The target is a Knr4/Smi1-like domain-containing protein from Gammaproteobacteria.

Target sequence: MNNLNEILDKFKGKEGFECSGQLSDESIHIMESELGISFPKQYKIFLKKYGYIEWFGHTIYGYAEDDDYHTVVCTMELREDDVPDNFERISNEGCVLESYGGGGYYFLYSDESERSGQVALFLDELFGKEAQSWSTFESFLEYMLSL

Starting minibinder sequence: SAAEVAEENEEIVLGLVRARESGALPSGPFEEYVRTFAEWIPGESEEEARAALEEIVELAASGERLAQLRAIRRFNWFRVQVAQAKLEALRQ

Predicted structure:
């Protein structure tokens, strides 16, 4: 709890930091309904505080008027993509936190998932398979700060 | 690494966008990718590959970052499939 807020505050110090601002519980519930999932608590805290964030060269998707940074838009597009048969498709049990340079995506597992609250990186060069994971959204944020 | 591959694909796709904007498409590199995709990807005709690559370039040309990432991702799907097909051919 306190660690997450401290980690979130560190992003404000990053060069080029921008966010959309605080998000209401109603807006978050609409996003969950559109995706058919329940967001982990730590991600809801992020959404309520910032909506989405970007800083020099990086983004963490959430709510944004610009579709480019909107997790609902990005997740639905990946769910609907015509991925070749030999590629693993994105799971319906979560949402996208950022596309990895066009070569993959960071994925947050929903509360319904057996992997609830975990983050994973999926790569096209591995035919959509997982390359790396983080046990919580908080640990993923620490990783992103270290970049 | 995956990051290096993503950067390479972005450079290629944006290069094709620049060629399109200058009126130079179809360019040599564009046509080379079309032929390569059609040669190596099972069931892919030159017409299908050309249409797909044109859509990739058009998507990337919008200037929106999400659209560029989608274009780069779709381009990478073709390249990964070509690489797999070439690897399988070497085993024969």
């Amino acid at each position: 709890m306190n660690n997450l807020n401290e980690i979130l505050d560190k992003f404000k110090g990053k060069e080029g930091f921008e966010c959309s601002g605080q998000l209401s519980d109603e807006s978050i519930h609409i996003m969950e309904s559109e995706l058919g999932i329940s967001f982990p608590k730590q991600y809801k805290i992020f959404l309520k505080k910032y909506g989405y964030i970007e800083w020099f060269g990086h983004t963490i998707y959430g709510y944004a008027e610009d579709d480019d940074y909107h997790t609902v838009v990005c997740t639905m597009e990946l769910r609907e993509d015509d991925v070749p048969d030999n590629f693993e498709r994105i799971s319906n049990e979560g949402c996208v936190l950022e596309s990895y340079g066009g070569g993959g995506y960071y994925f947050l597992y929903s509360d319904e998932s057996e992997r609830s609250g975990q983050v994973a990186l999926f790569l096209d060069e591995l035919f959509g398979k997982e390359a790396q994971s983080w046990s919580t959204f908080e640990s993923f944020l620490e990783y992103m700060l270290s970049l | 690494s995956a990051a290096e591959v993503a950067e390479e694909n972005e450079e290629i796709v944006l290069g094709l966008v620049r060629a399109r904007e200058s009126g130079a498409l179809p360019s040599g590199p564009f046509e080379e990718y079309v032929r390569t995709f059609a040669e190596w990807i099972p069931g892919e005709s030159e017409e299908e590959a050309r249409a797909a690559l044109e859509e990739i370039v058009e998507l990337a040309a919008s200037g929106e970052r999400l659209a560029q990432l989608r274009a780069i991702r779709r381009f990478n799907w073709f390249r990964v499939q070509v690489a797999q097909a070439k690897l399988e051919a070497l085993r024969q």

All structures and binding outcomes here come from computation rather than measurement.

R65K+R74V: keep or toss, binding-wise?

Prediction: Toss; binding worsens. In the starting binder, Arg65 on helix 4 grazes target Asp68, and Arg74 forms a salt bridge with target Asp81. The variant cannot be placed reliably. Removing a positive charge may be the cost, but this round cannot separate the mutations.

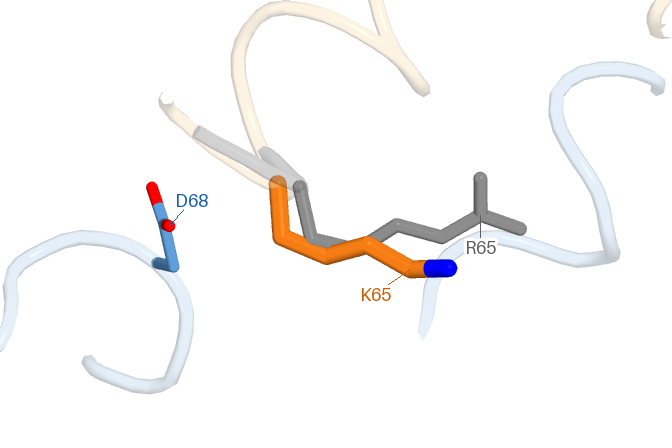
R65K near target Asp68, overlaid on the earlier pose, with the old side chain gray, the new one orange and the target blue. Dashes in these pictures mark polar contacts in a single prediction; the discussion ignores those that don't recur across predictions.

Tighter or looser binding after A6S?

Prediction: Tighter. On binder helix 1, Ala6 hardly reaches the target. Serine packs against target Tyr100 and Gly102 and hydrogen-bonds to the Gly101 backbone, so a small hydroxyl seems to suit this glycine-rich loop. This variant becomes the template, the best design so far, on which further mutations are made.

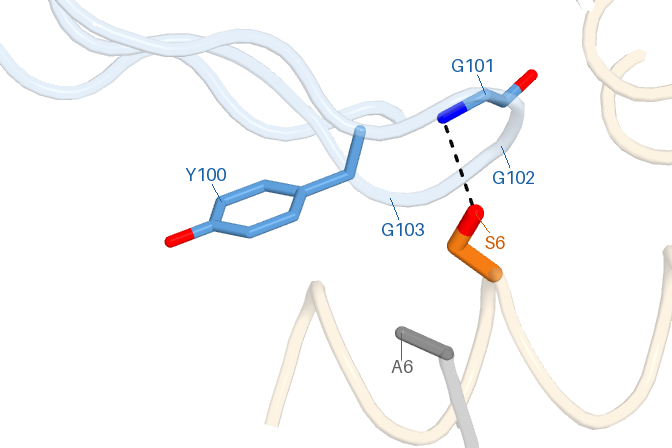
A6S beside target Tyr100, Gly101, Gly102 and Gly103.

Weaker or stronger: the binder with L69R?

Prediction: Much stronger. Leu69 on binder helix 4 rests against target Gly101. Arginine keeps that contact, packs against target Asp68, and hydrogen-bonds to the Asp68 backbone and Tyr61. Its length and polar tip probably reach partners that leucine cannot. L69R joins the template.

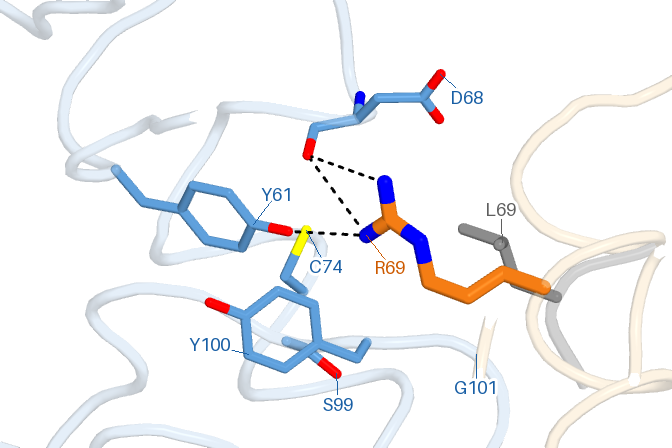
L69R with target Tyr61, Asp68 and Gly101.

V80A: keep or toss?

Prediction: Toss; binding worsens sharply. Val80 on binder helix 4 nestles among target Phe87, Asp124, Glu125 and Phe127. Alanine reaches only Phe127, probably leaving this partly aromatic patch underfilled. Some helix 1 contacts also disappear.

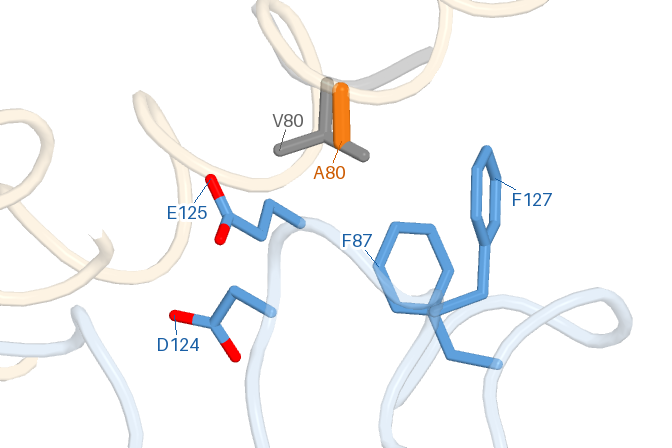
V80A among target Phe87, Asp124, Glu125 and Phe127.

Tighter or looser binding after R70Y+N76T?

Prediction: Neither, really. On binder helix 4, Arg70 forms salt bridges with target Glu77 and Asp81, whereas tyrosine only packs against Asp81. Binder Asn76 hydrogen-bonds to target Asp124 and the Gly102 backbone, whereas threonine simply touches both. New packing may offset the lost polar contacts, though neither mutation is isolated. The template stands.

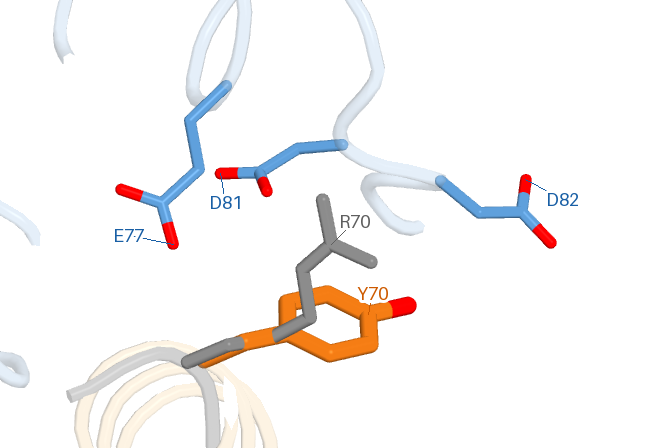
R70Y near target Glu77, Asp81 and Asp82.

Weaker or stronger: the binder with Q81N?

Prediction: Neither. Gln81 on binder helix 4 hydrogen-bonds to target Asn86 and leans on Phe87. The shorter amide loses the packing but keeps the hydrogen bond, apparently at little cost. The template retains glutamine.

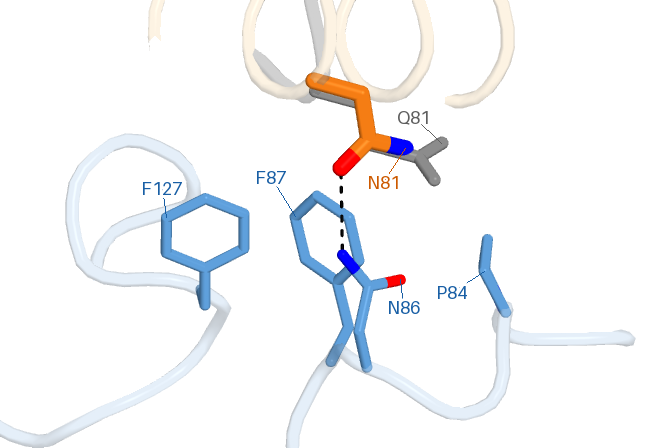
Q81N beside target Asn86 and Phe87.

A3E: keep or toss, binding-wise?

Prediction: Either; binding is essentially unaffected. Alanine and glutamate at this spot on binder helix 1 both touch target Tyr100, and the added charge finds no partner. The template keeps Ala3.

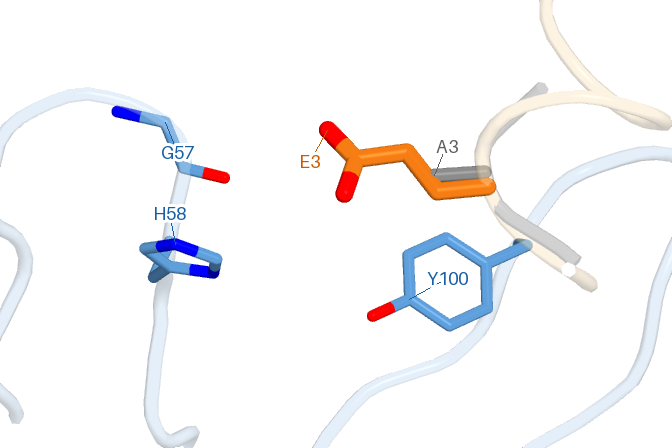
A3E near target Gly57, His58 and Tyr100.

Tighter or looser binding after R73H?

Prediction: Much looser. Arg73 on binder helix 4 pairs with target Glu77 and Asp81 and lies against Leu78 and Gly101. Histidine instead touches target Gly102 and hydrogen-bonds to Asp124. Shorter and mostly uncharged, it seems a poor substitute beside the acidic pair, and Arg73 stays.

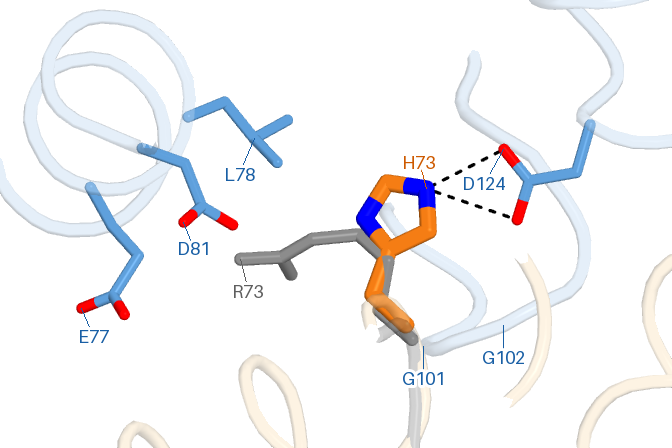
R73H with target Glu77, Leu78, Asp81, Gly102 and Asp124.

Weaker or stronger: the binder with A38R?

Prediction: Weaker. Position 38 lies on binder helix 2, where neither side chain makes a lasting contact with the target. The contacts do not explain this loss, and the mutation is dropped.

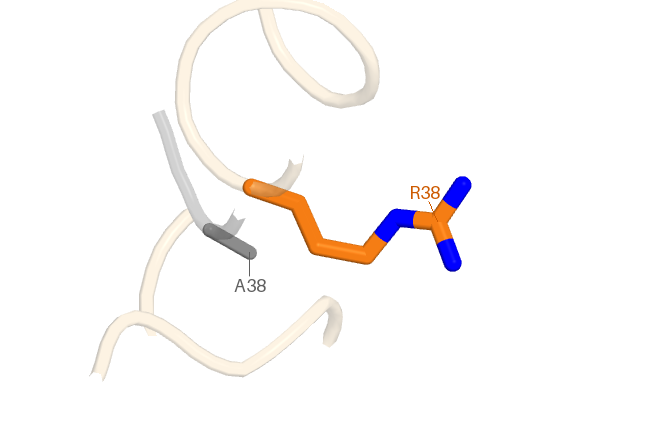
A38R, with no target residue close enough to draw.

V80L: keep or toss?

Prediction: Toss; binding worsens. Leucine meets the same target residues as valine, but neighboring binder Gln81 shifts away from target Asn86 and Phe87. Since alanine also fares poorly, the site appears to favor valine's intermediate size or branched shape.

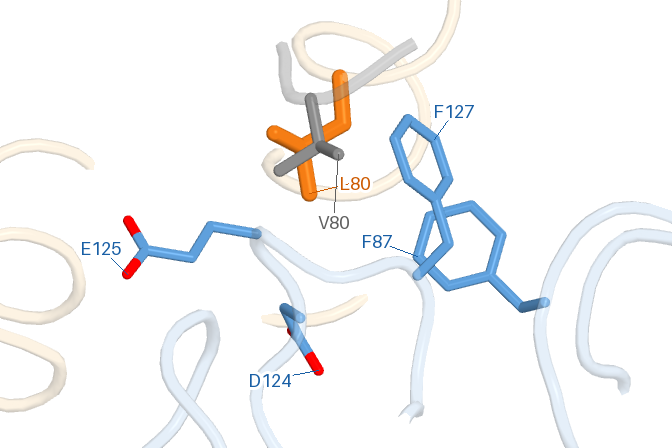
V80L among target Phe87, Asp124, Glu125 and Phe127.

Tighter or looser binding after R65A?

Prediction: Neither, really. In the current template, binder Arg65 forms salt bridges with target Asp66 and Asp68, while alanine only brushes Asp68. These bridges seem to add little, as often happens when water competes for charged groups. The template is unchanged.

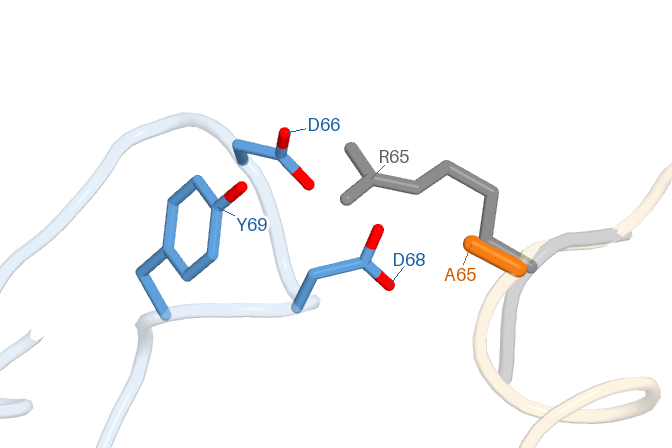
R65A near target Asp66, Asp68 and Tyr69.

Weaker or stronger: the binder with R65K+N76M?

Prediction: Stronger. Binder Lys65 touches target Asp68 without arginine's salt bridges. Binder Met76 gives up asparagine's hydrogen bonds and packs against target Gly102 and Glu125, while binder Trp77 gains a hydrogen bond to target Asp124. Methionine's flexible, nonpolar chain may fit this surface well, but neither mutation is tested alone, so both share the credit and enter the template.

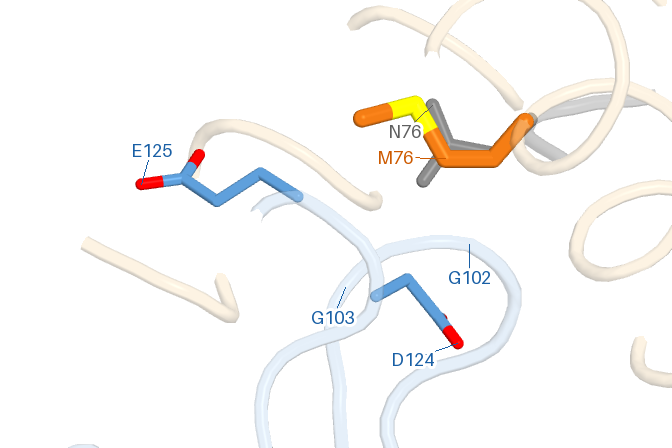
N76M beside target Gly102, Asp124 and Glu125.

R69V: keep or toss, binding-wise?

Prediction: Toss; binding worsens greatly. Binder Arg69 hydrogen-bonds to target Tyr61 and the Asp68 backbone, and with valine there the model finds no dependable binding arrangement. Like leucine, valine lacks a polar tip, which supports the idea that those bonds anchor the binder.

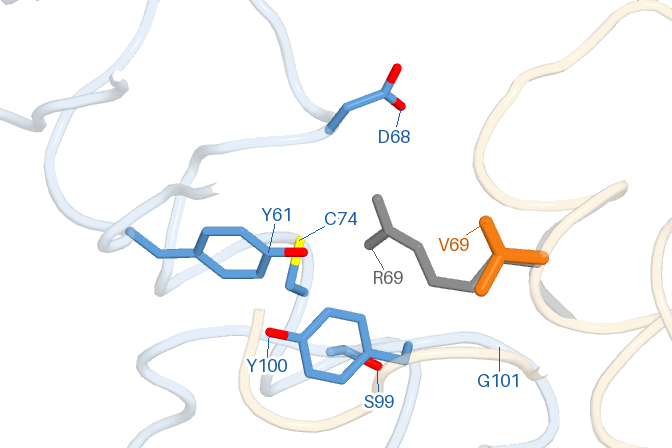
R69V overlaid on the earlier pose, near target Tyr61, Asp68 and Gly101.

Tighter or looser binding after S6L?

Prediction: Far looser. Leucine touches target Tyr100 and Gly101 but forfeits serine's hydrogen bond to the Gly101 backbone. Binder Ala3 and Asn9 lose contacts too, suggesting that the extra bulk nudges helix 1 out of place. Ser6 stays in the template.

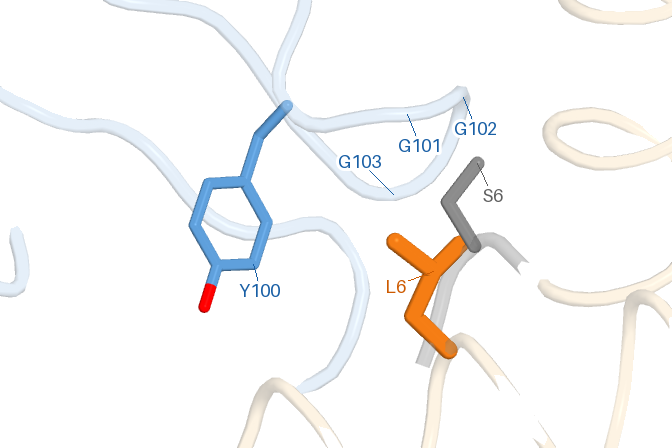
S6L beside target Tyr100, Gly101, Gly102 and Gly103.

Weaker or stronger: the binder with R70E+W77R?

Prediction: Much weaker. On binder helix 4, Arg70 pairs with target Glu77 and Asp81, while Trp77 covers target Asp81 through Pro84 and Phe87. No reliable complex emerges for the variant, which is discarded. Charge repulsion from glutamate and loss of the aromatic ring could both contribute.

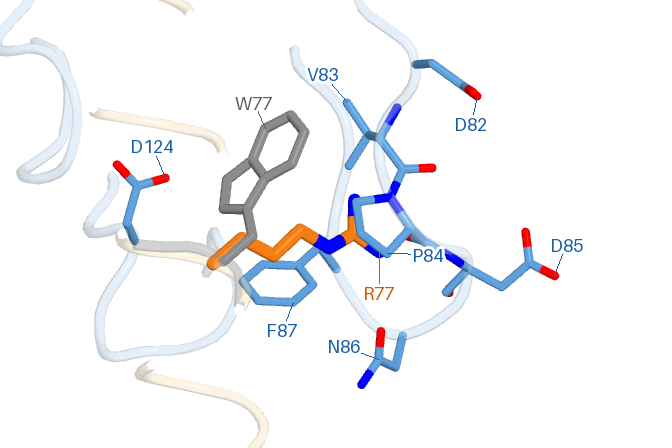
W77R overlaid on the earlier pose, near target Val83, Pro84, Phe87 and Asp124.

W77K: keep or toss?

Prediction: Toss; binding falls steeply. Lysine forms a salt bridge with target Asp81 and touches Phe87, but gives up tryptophan's contacts with target Asp82, Val83, Pro84 and Asp124. Binder Arg70 also loses its bridge to target Glu77. A slender charged chain apparently cannot replace a broad ring.

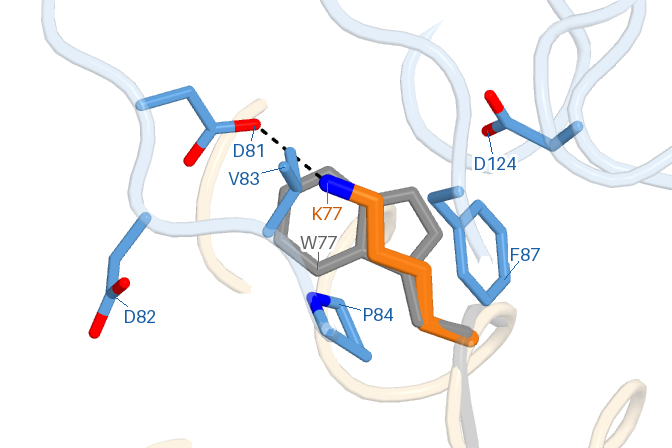
W77K with target Asp81, Val83, Pro84 and Phe87.

Tighter or looser binding after W77R alone?

Prediction: Looser. Arginine forms salt bridges with target Asp81 and Asp124, hydrogen-bonds to the Asp82 backbone and packs against Pro84 and Phe87, but misses Val83. Its flat tip may mimic tryptophan better than lysine does. This milder loss also suggests that R70E adds harm in the paired round. The template keeps Trp77.

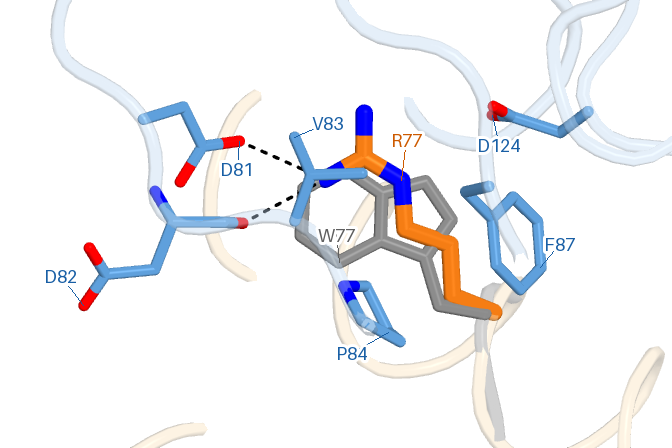
W77R with target Asp81, Asp82, Pro84, Phe87 and Asp124.

Weaker or stronger: the binder with R70N?

Prediction: Weaker. Asparagine scarcely reaches target Glu77 and Asp81, arginine's salt-bridge partners, and binder Arg74 and Trp77 lose polar contacts as well. Because tyrosine is tolerated here alongside N76T, reach and packing may matter as well as charge. Arg70 stays.

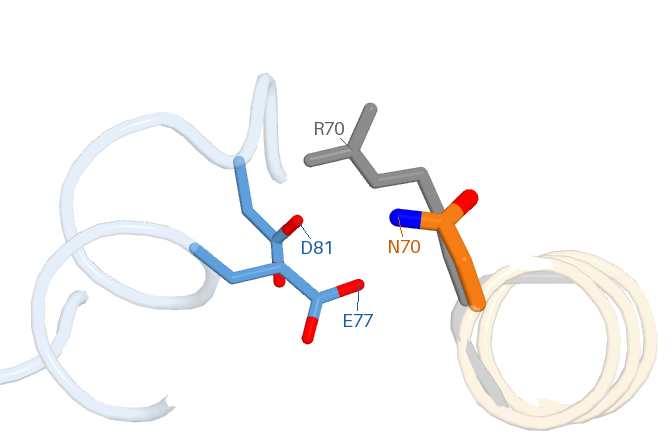
R70N near target Glu77 and Asp81.

The best design overall carries A6S+R65K+L69R+N76M. It is predicted to bind far better than the starting design, and its interface is modelled with confidence.

Final sequence: SAAEVSEENEEIVLGLVRARESGALPSGPFEEYVRTFAEWIPGESEEEARAALEEIVELAASGEKLAQRRAIRRFMWFRVQVAQAKLEALRQ

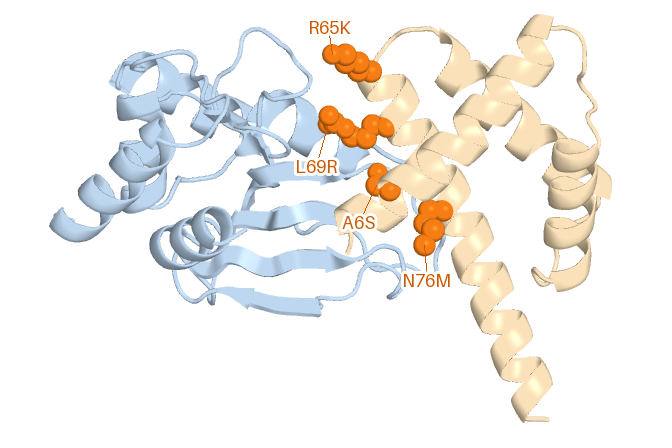
The whole final complex, with the target pale blue, the binder pale orange and the mutated side chains as orange spheres.

The predictions favor a binder whose helix 4 carries most of the interface. They favor arginine at binder position 69, reaching target Tyr61 and the Asp68 backbone, and at 73, pairing with target Glu77 and Asp81. Binder position 70 seems to need a long side chain, preferably not an acid. Binder Arg74 is probably worth keeping, although it is never changed alone.

Farther along that helix, shape appears to count most: tryptophan at 77 against target Pro84 and Phe87, and valine at 80 against target Phe87 and Phe127. Binder Met76 is favored together with Lys65. On helix 1, the preference is for a small hydrogen-bonding serine at position 6, facing the target's glycine-rich loop. Binder positions 3, 65 and 81 tolerate the single mutations tried.

On the binder, the predictions advise against nonpolar residues at 69, histidine at 73, bulk at 6, shrinking or enlarging Val80, and arginine at 38. They also disfavor trading Trp77 for a positive charge, even against so acidic a surface.